Substitutions in a minibinder against a Prochlorococcus DNA ligase domain

The target was an NAD-dependent DNA ligase N-terminal domain-containing protein from Prochlorococcus.

Target sequence: MNNLLVRDVKYIDEQYRIGEGIISDDAFKQLEKLFMHVDPESDYFNQKNSRVLPRLAKENYKEFLGSLLTKTRLSIQPKIDGCAIAIRYINGKFNKAITKTGFDVSSKIKQIKNVPDCIPIKRDFQIRGELYATNQVAGISKRITRKYLNDKKGFRESLSFCCFQILNGRLNQYETLNYLKKCGFSTPDSYFTNHTSEIQIYKKNWLERKIFTKYPTNGIVIKINSRKLQLLREKSLTKNKEWQYAIEK

Starting binder: MKALTKEQQKELYKKMTEIFQVKFEIYKNEDGENEEELEKKLEELKKEFKELIKKYEKSLDSGSRKEKLLFYLIVIQIYIAIKKLYQKIVNQ

Predicted starting complex, target first:
């Protein structure tokens, strides 16, 4: 019972951190308290607890832009069309890779050339990115990528991983991308602006194939750069909970 | 004293199976067709499951911490059992 409970709590915490939480926040906190009583020396509680991952909103990005304070810095990134993957590193070594729906695809992700086996970060380190097919259009990239995950054979040499987020990270988006590059990850090309009026220019350039052309894209993503502002939005009880937004055709 | 009846466990098991069926449909959906509908269905099923958990937790009204722990252990065991079944399919 004790070994099963410890393993079960760790497993649920991993799913919760990646956005696959099935148990209410209150019930999960009660379970954590009971786990601390049963196994107080577990290193589980030496790691940062999970936070709910941000979601991409899609409806009416102009309302999102209008909700921002003047001069709020925004990042503009490709919305890469593939498969969202979360990867965990423990003591600098690849540990686990999970799809958006929580399935373990570690053996398949390990084989992707630009997913590092080792990184210089020794703490429990979790990131999120997109697995995609190089030199493909949106739709076809998603199909090829999902087929690879469904079938252990296939075109892994044509697949690439693009990393854009640190789970429970404290850095602004600009610094997050640079930090991930230094860790050995590929990161998306990105633009930054303090002027929401420029977002229409980036959308036009994307539609005209002037930016993000090396990725199979079905949109662009606008993100608040400031991690502090992202966190404030996550805590909001109003409709302005979103800090990132997808713009599609 | 049981934290859950057999019928309550069957209902939780059934709802959790419905959740994983949709998760697996999203996972294997190579073309991405109807994925937005599947994601909405998944969120609805998760909400329904949370409502079942709240309902059955209330039936333990004034219950001891042991009864609440056993309740959540059964829920976690159902989750893990079904996850393992679908993970075997994914691993094939």
């Amino acid at each position: 019972m004790n070994n099963l409970l410890v393993r079960d709590v760790k497993y649920i915490d991993e799913q919760y951190r990646i956005g696959e939480g099935i148990i209410s926040d209150d019930a999960f906190k009660q379970l954590e308290k009971l786990f601390m009583h049963v196994d107080p020396e577990s290193d589980y509680f030496n790691q940062k607890n999970s936070r709910v991952l941000p979601r991409l909103a899609k409806e009416n990005y102009k309302e999102f832009l209008g909700s921002l304070l003047t001069k709020t810095r925004l990042s503009i990134q490709p919305k890469i069309d593939g498969c969202a993957i979360a990867i965990r590193y423990i003591n600098g070594k690849f540990n686990k890779a999970i799809t958006k729906t929580g399935f373990d695809v570690s053996s398949k992700i390990k084989q992707i050339k630009n997913v590092p086996d080792c990184i210089p970060i020794k703490r429990d380190f979790q990131i999120r990115g997109e697995l995609y097919a190089t030199n493909q259009v949106a739709g076809i990239s998603k199909r090829i990528t999902r087929k690879y995950l469904n079938d252990k054979k296939g075109f892994r040499e044509s697949l690439s991983f693009c990393c854009f987020q640190i789970l429970n990270g404290r850095l602004n988006q600009y610094e997050t991308l640079n930090y991930l590059k230094k860790c050995g990850f590929s990161t998306p090309d990105s633009y930054f602006t303090n002027h929401t009026s420029e977002i229409q220019i980036y959308k036009k350039n994307w539609l005209e194939r002037k930016i993000f052309t090396k990725y199979p894209t079905n949109g662009i993503v606008i993100k608040i750069n400031s991690r502090k502002l992202q966190l404030l939005r996550e805590k909001s009880l109003t409709k302005n909970k979103e800090w990132q937004y997808a713009i599609e055709k | 004293m049981k934290a859950l009846t057999k019928e309550q466990q069957k209902e939780l098991y059934k709802k959790m199976t419905e959740i994983f069926q949709v998760k697996f449909e999203i996972y294997k959906n190579e073309d991405g067709e109807n994925e937005e509908e599947l994601e909405k269905k998944l969120e609805e099923l998760k909400k329904e499951f949370k409502e079942l958990i709240k309902k059955y937790e209330k039936s333990l009204d004034s219950g001891s911490r042991k009864e609440k722990l056993l309740f959540y252990l059964i829920v976690i065991q159902i989750y893990i059992a079904i996850k393992k079944l679908y993970q075997k399919i994914v691993n094939q």

All structures and binding effects described here were predicted by computation, and none was measured.

1. Y27W + E30D + Y79L was predicted to weaken binding greatly. The binder's Tyr27, in helix 1, had lain against target Thr99, Phe103, Val105, Leu149 and Asn150. Tryptophan lost Val105 and Leu149, perhaps because its larger ring fitted poorly. In the adjoining loop, Asp30 traded a hydrogen bond with target Asn150 for a salt bridge with Lys152. The binder shifted, and Leu79 in helix 3 met target Pro40 instead of Tyr11, Ile12 and Ile22. The starting binder remained the working design.

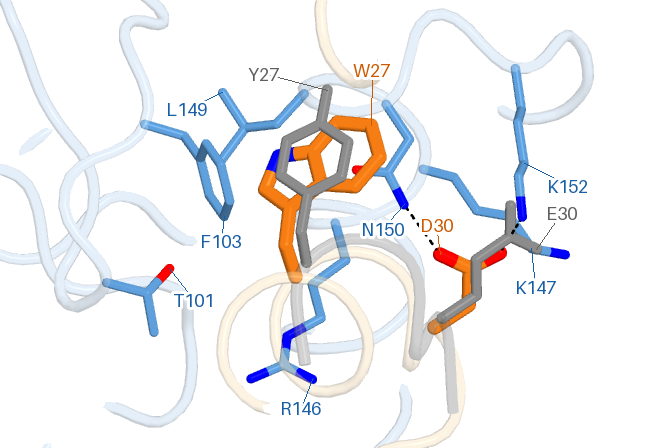
Y27W and E30D near target Phe103, Asn150 and Lys152, with old side chains gray, new ones orange and target residues blue. Throughout, dashed lines are the polar contacts of just the one model drawn; the text goes by what most predictions agree on, which may be fewer bonds.

2. With K23Y + K46R + I80T, predicted affinity decreased sharply. In a shifted pose, the binder's Tyr23 still touched target Thr101 and Phe103 but, being uncharged, lacked the lysine's salt bridge to Glu20. Arg46 in helix 2 paired with target Glu32, while Thr80 in helix 3 left target Asp8. The binder's Asp31 also lost its bridge to target Arg143. None of the substitutions was kept.

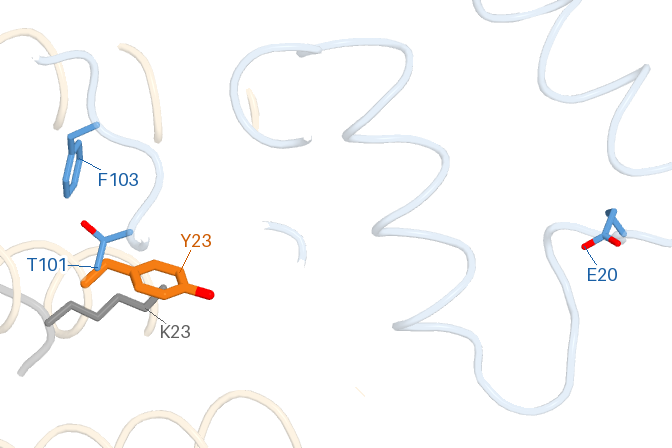
K23Y with target Glu20, Thr101 and Phe103.

3. F24R + D31P was expected to reduce affinity substantially. Arginine only grazed target Phe103, against which the binder's Phe24 had packed from helix 1. In the loop, Pro31 rested on target Lys142, Arg143 and Arg146 but could not reproduce the aspartate's salt bridge to Arg143. Losing either the aromatic contact or the charge pair could have been responsible, and the variant was dropped.

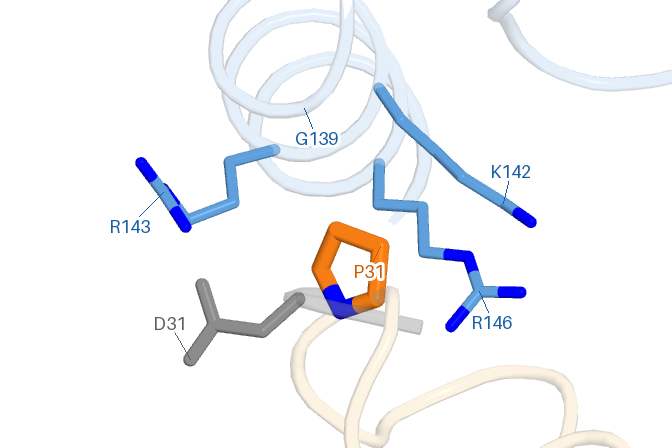
D31P with target Lys142, Arg143 and Arg146, the old binder overlaid on the new pose.

4. Predicted affinity increased with Y27F + F49Y. The binder's Phe27 kept all the tyrosine's packing partners. It gave up the hydrogen bond to the backbone of target Leu149, while its own backbone bonded to Asn150, suggesting that the ring mattered more than the hydroxyl. Tyr49 in helix 2 made only glancing contact. The pose also moved, bringing binder Arg65 to target Asp25 and Phe28, and binder Leu69 to Phe28. Neither substitution could be credited alone, and both entered the working design.

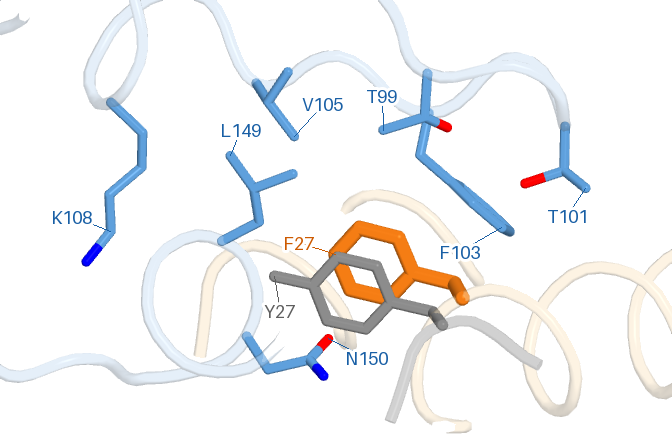
Y27F among target Thr99, Phe103, Val105, Leu149 and Asn150.

5. L69I + L73H left predicted affinity essentially unchanged. Leu69, in the binder's helix 3, had packed against target Tyr16, Ile23, Phe28 and Leu31. After a shift in pose, Ile69 met target Met1 and Leu5 instead, and His73 hydrogen-bonded to target Asp8. The new contacts may have offset those lost around Phe28. The working design stayed as it was.

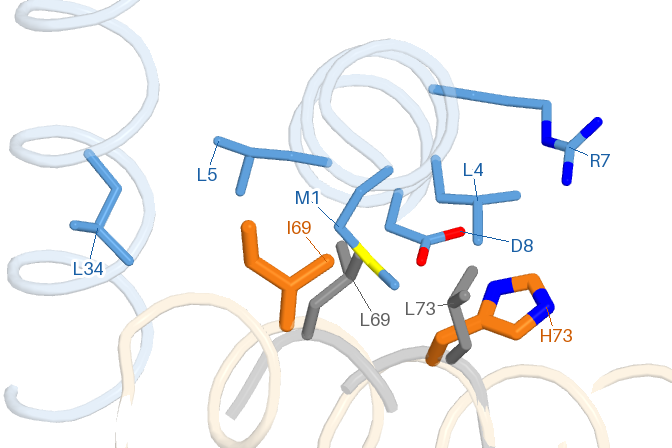
L69I and L73H near target Met1, Leu4, Leu5 and Asp8, the old binder overlaid on the new pose.

6. K23F + N29Q + Q92D was predicted to weaken binding severely. The binder's Lys23 had lain on target Thr101 and Phe103, the backbone of its Asn29 had bonded to target Arg146, and its terminal Gln92 had brushed target Lys152. The discarded variant yielded no reliable pose, so its contacts could not be read. It did share an aromatic residue at position 23 with variant 2.

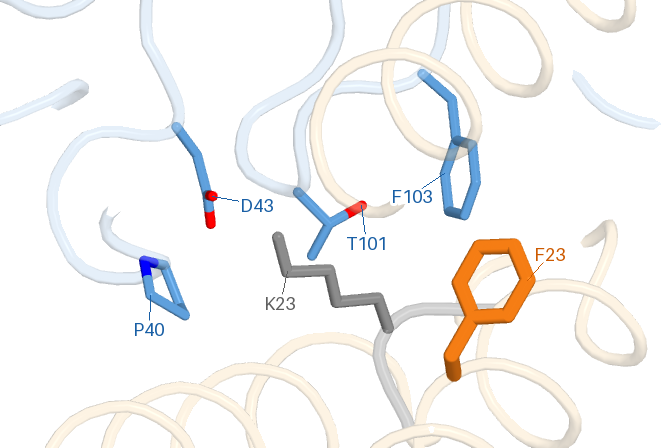
K23F near target Thr101 and Phe103, the variant overlaid on the earlier design's pose.

7. A large decrease in predicted affinity followed E57D + K68F. The binder's Glu57 in helix 2 and Lys68 in helix 3 had only skimmed target Phe35 and Phe28, respectively. No dependable arrangement emerged for the variant, and such slight contacts did not explain the loss. It was set aside.

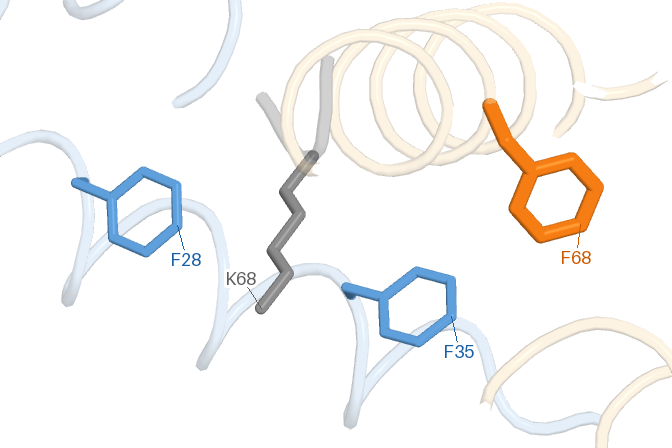
K68F near target Phe28 and Phe35, the variant overlaid on the earlier design's pose.

8. I26V + E35P was expected to reduce affinity greatly. The binder's Val26 still packed against target Thr101, but Pro35 lost the glutamate's salt bridge to target Arg146 and found no lasting partner. Proline can also distort a helix, here helix 2, so position 35 seemed the likelier cause. Neither change was retained.

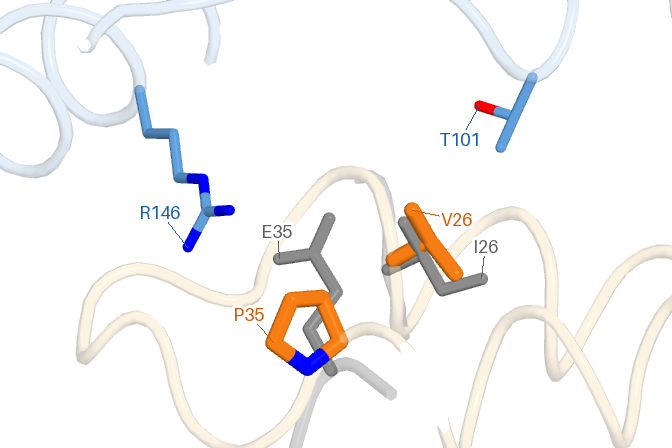
I26V and E35P with target Thr101 and Arg146.

9. For E35R + K50E + R65N, predicted affinity decreased steeply. The binder's Arg35 replaced the bridge to target Arg146 with a probably repulsive approach to Lys142. Glu50 in helix 2 lost the lysine's bridges to target Asp39 and Glu41. As the pose shifted, Asn65 in helix 3 bonded to the backbone of target Gly21, giving up the arginine's contacts with Ile23, Ser24, Asp25 and Phe28. The variant was rejected.

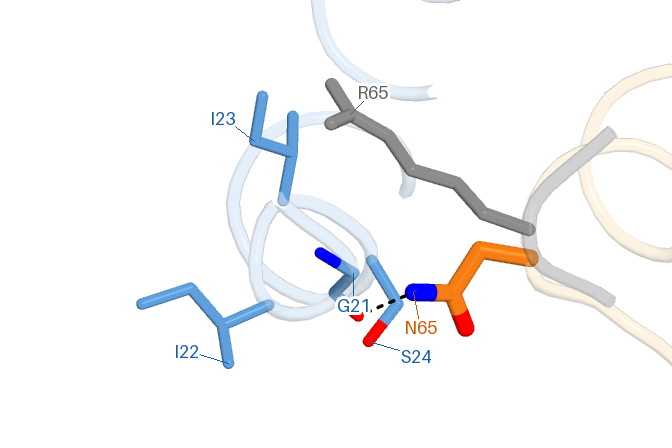
R65N near target Gly21, Ile23 and Ser24, the old binder overlaid on the new pose.

10. N29E + E35I was predicted to weaken binding markedly and was not adopted. The binder's Glu29 preserved the backbone hydrogen bond to target Arg146, which required no particular side chain. Ile35, however, made only faint contact with that arginine. Proline, arginine and isoleucine had all removed the same salt bridge, which suggested a need for negative charge at position 35, although each came with other substitutions.

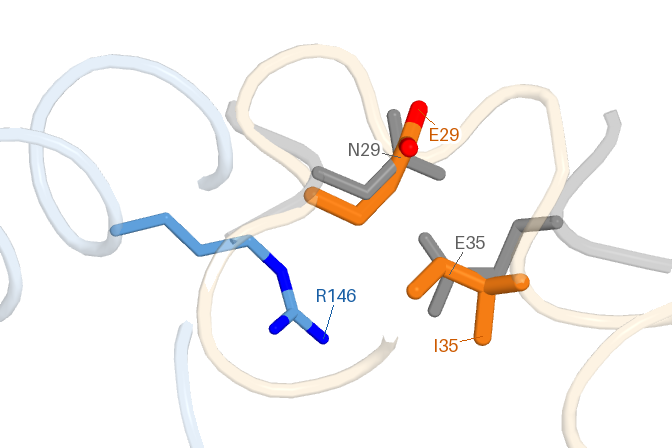
N29E and E35I with target Arg146.

11. Y86L + N91G was expected to reduce affinity considerably. Near the end of the binder's helix 3, Leu86 still touched target Phe103, while Gly91 lost light contacts with target Asp104 and Lys152. Binder Phe20 also left Phe103, and binder Gln87 lost its hydrogen bond to the Asp104 backbone. The missing ring or the flexible glycine may have loosened this region. The working design was retained.

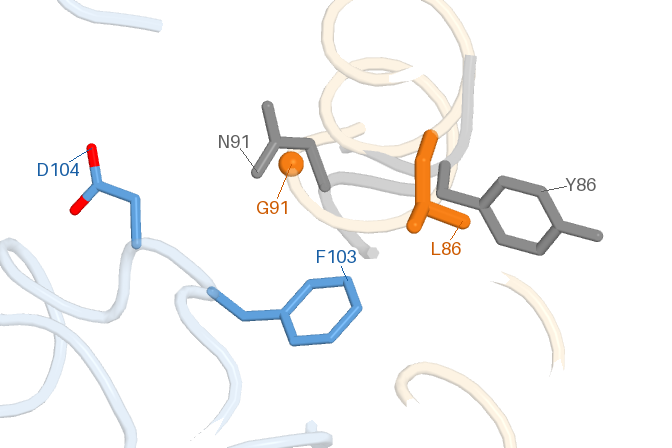
Y86L and N91G with target Phe103 and Asp104.

12. Predicted affinity held about level with F20M + K50E + R65K, which was not carried forward. The binder's Met20 maintained helix 1 packing on target Phe103. Glu50 again had no stable partner, and Lys65 merely brushed target Leu34, but in the shifted pose binder Lys23 paired with target Glu20. The contacts of Lys50 and Arg65 thus appeared replaceable, pointing indirectly to E35R as the main liability in variant 9.

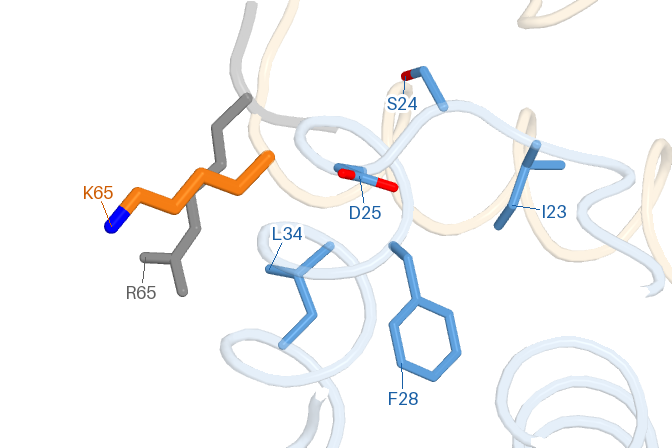
R65K with target Asp25, Phe28 and Leu34.

13. I19V + E39P + Q87W was predicted to weaken binding drastically. The binder's Ile19 had been marginal, but its Glu39 had paired with target Lys100 and its Gln87 had bonded to the backbone of target Asp104. The variant could not be placed with confidence and was dropped. Proline within helix 2 and the bulk of tryptophan were both plausible causes.

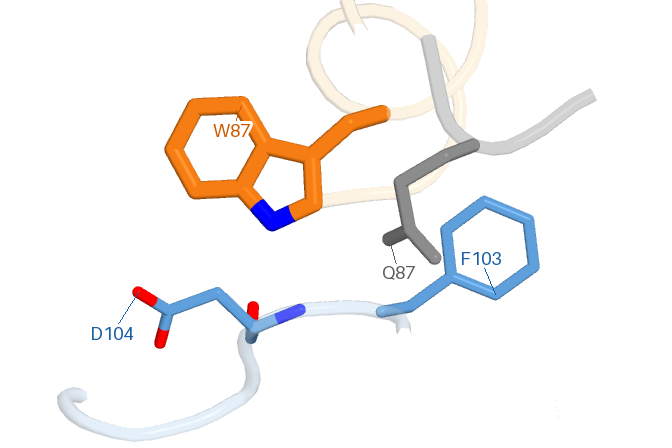
Q87W with target Phe103 and Asp104.

14. I76V + Y86F produced no appreciable change in predicted affinity. In the binder's helix 3, Val76 lost the isoleucine's packing on target Leu34 and Val38 and only grazed Leu31. Phe86 stayed on target Phe103, suggesting that the tyrosine's hydroxyl was dispensable. The working design was unchanged.

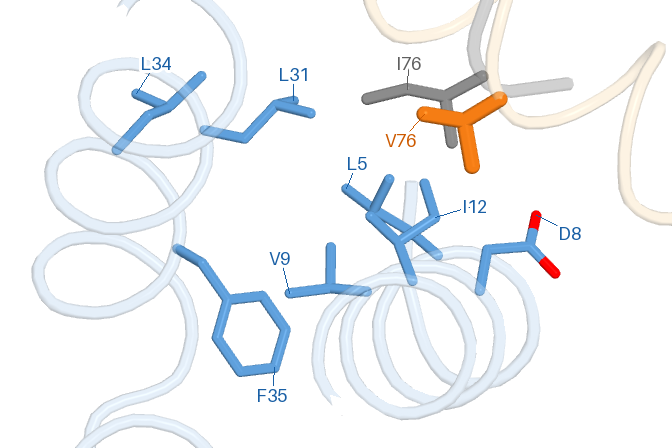
I76V near target Leu31, Leu34 and Phe35.

15. K46E + I76V + N91D was expected to enhance affinity. The binder's Glu46 lay against target Val38, whereas the lysine had touched Pro40 and Glu41. Val76 now packed on target Val9 and Phe35, and binder Ile80 also reached Val9. Asp91 remained only lightly in touch with target Asp104 and Lys152. Because I76V had brought no gain in variant 14, the improved nonpolar fit may have depended on its companions. All three were kept.

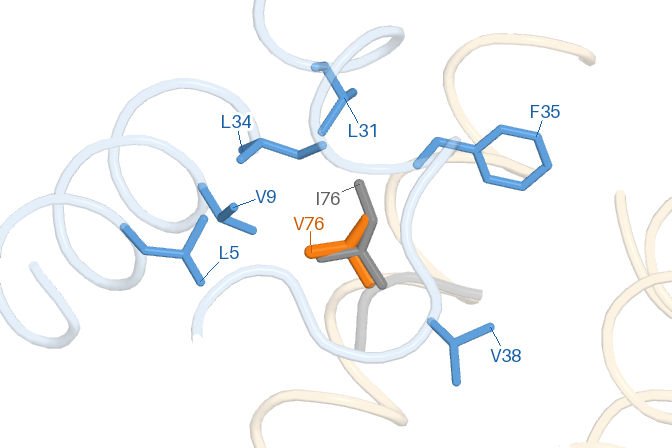
I76V among target Val9, Leu31, Phe35 and Val38.

The best design overall was variant 15, carrying Y27F + K46E + F49Y + I76V + N91D. It had a confidently modelled interface and a higher predicted affinity than the starting binder.

Final binder: MKALTKEQQKELYKKMTEIFQVKFEIFKNEDGENEEELEKKLEELEKEYKELIKKYEKSLDSGSRKEKLLFYLIVVQIYIAIKKLYQKIVDQ

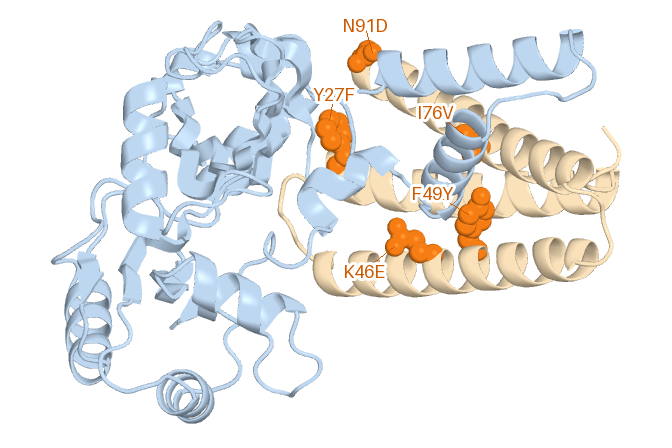
The final complex, with the target pale blue, the binder pale orange and side chains that differ from the start as orange spheres.

The predictions favored a nonpolar cluster around target Phe103, built from binder Phe20, Phe24, Phe27, Tyr86 and Val90. Phenylalanine suited position 27, methionine appeared acceptable at 20, and tyrosine or phenylalanine served at 86. They also favored acidic binder residues at 31, 35 and 39, facing target Arg143, Arg146 and Lys100. Binder Lys23 and Lys83 supplied positive charge opposite target Asp39, and Gln87 bonded to the target's Asp104 backbone.

A second nonpolar patch, including target Val9, Tyr16, Phe28, Leu31 and Phe35, was covered by binder Leu69, Tyr72, Leu73 and Val76. This region accepted some substitution, though its contacts varied with the pose.

With the caution that no substitution was tested alone, the predictions argued against removing the acids at binder positions 31, 35 and 39 or placing proline there. They also disfavored aromatics at 23, arginine at 24, tryptophan at 27 or 87, and leucine at 86 combined with glycine at 91.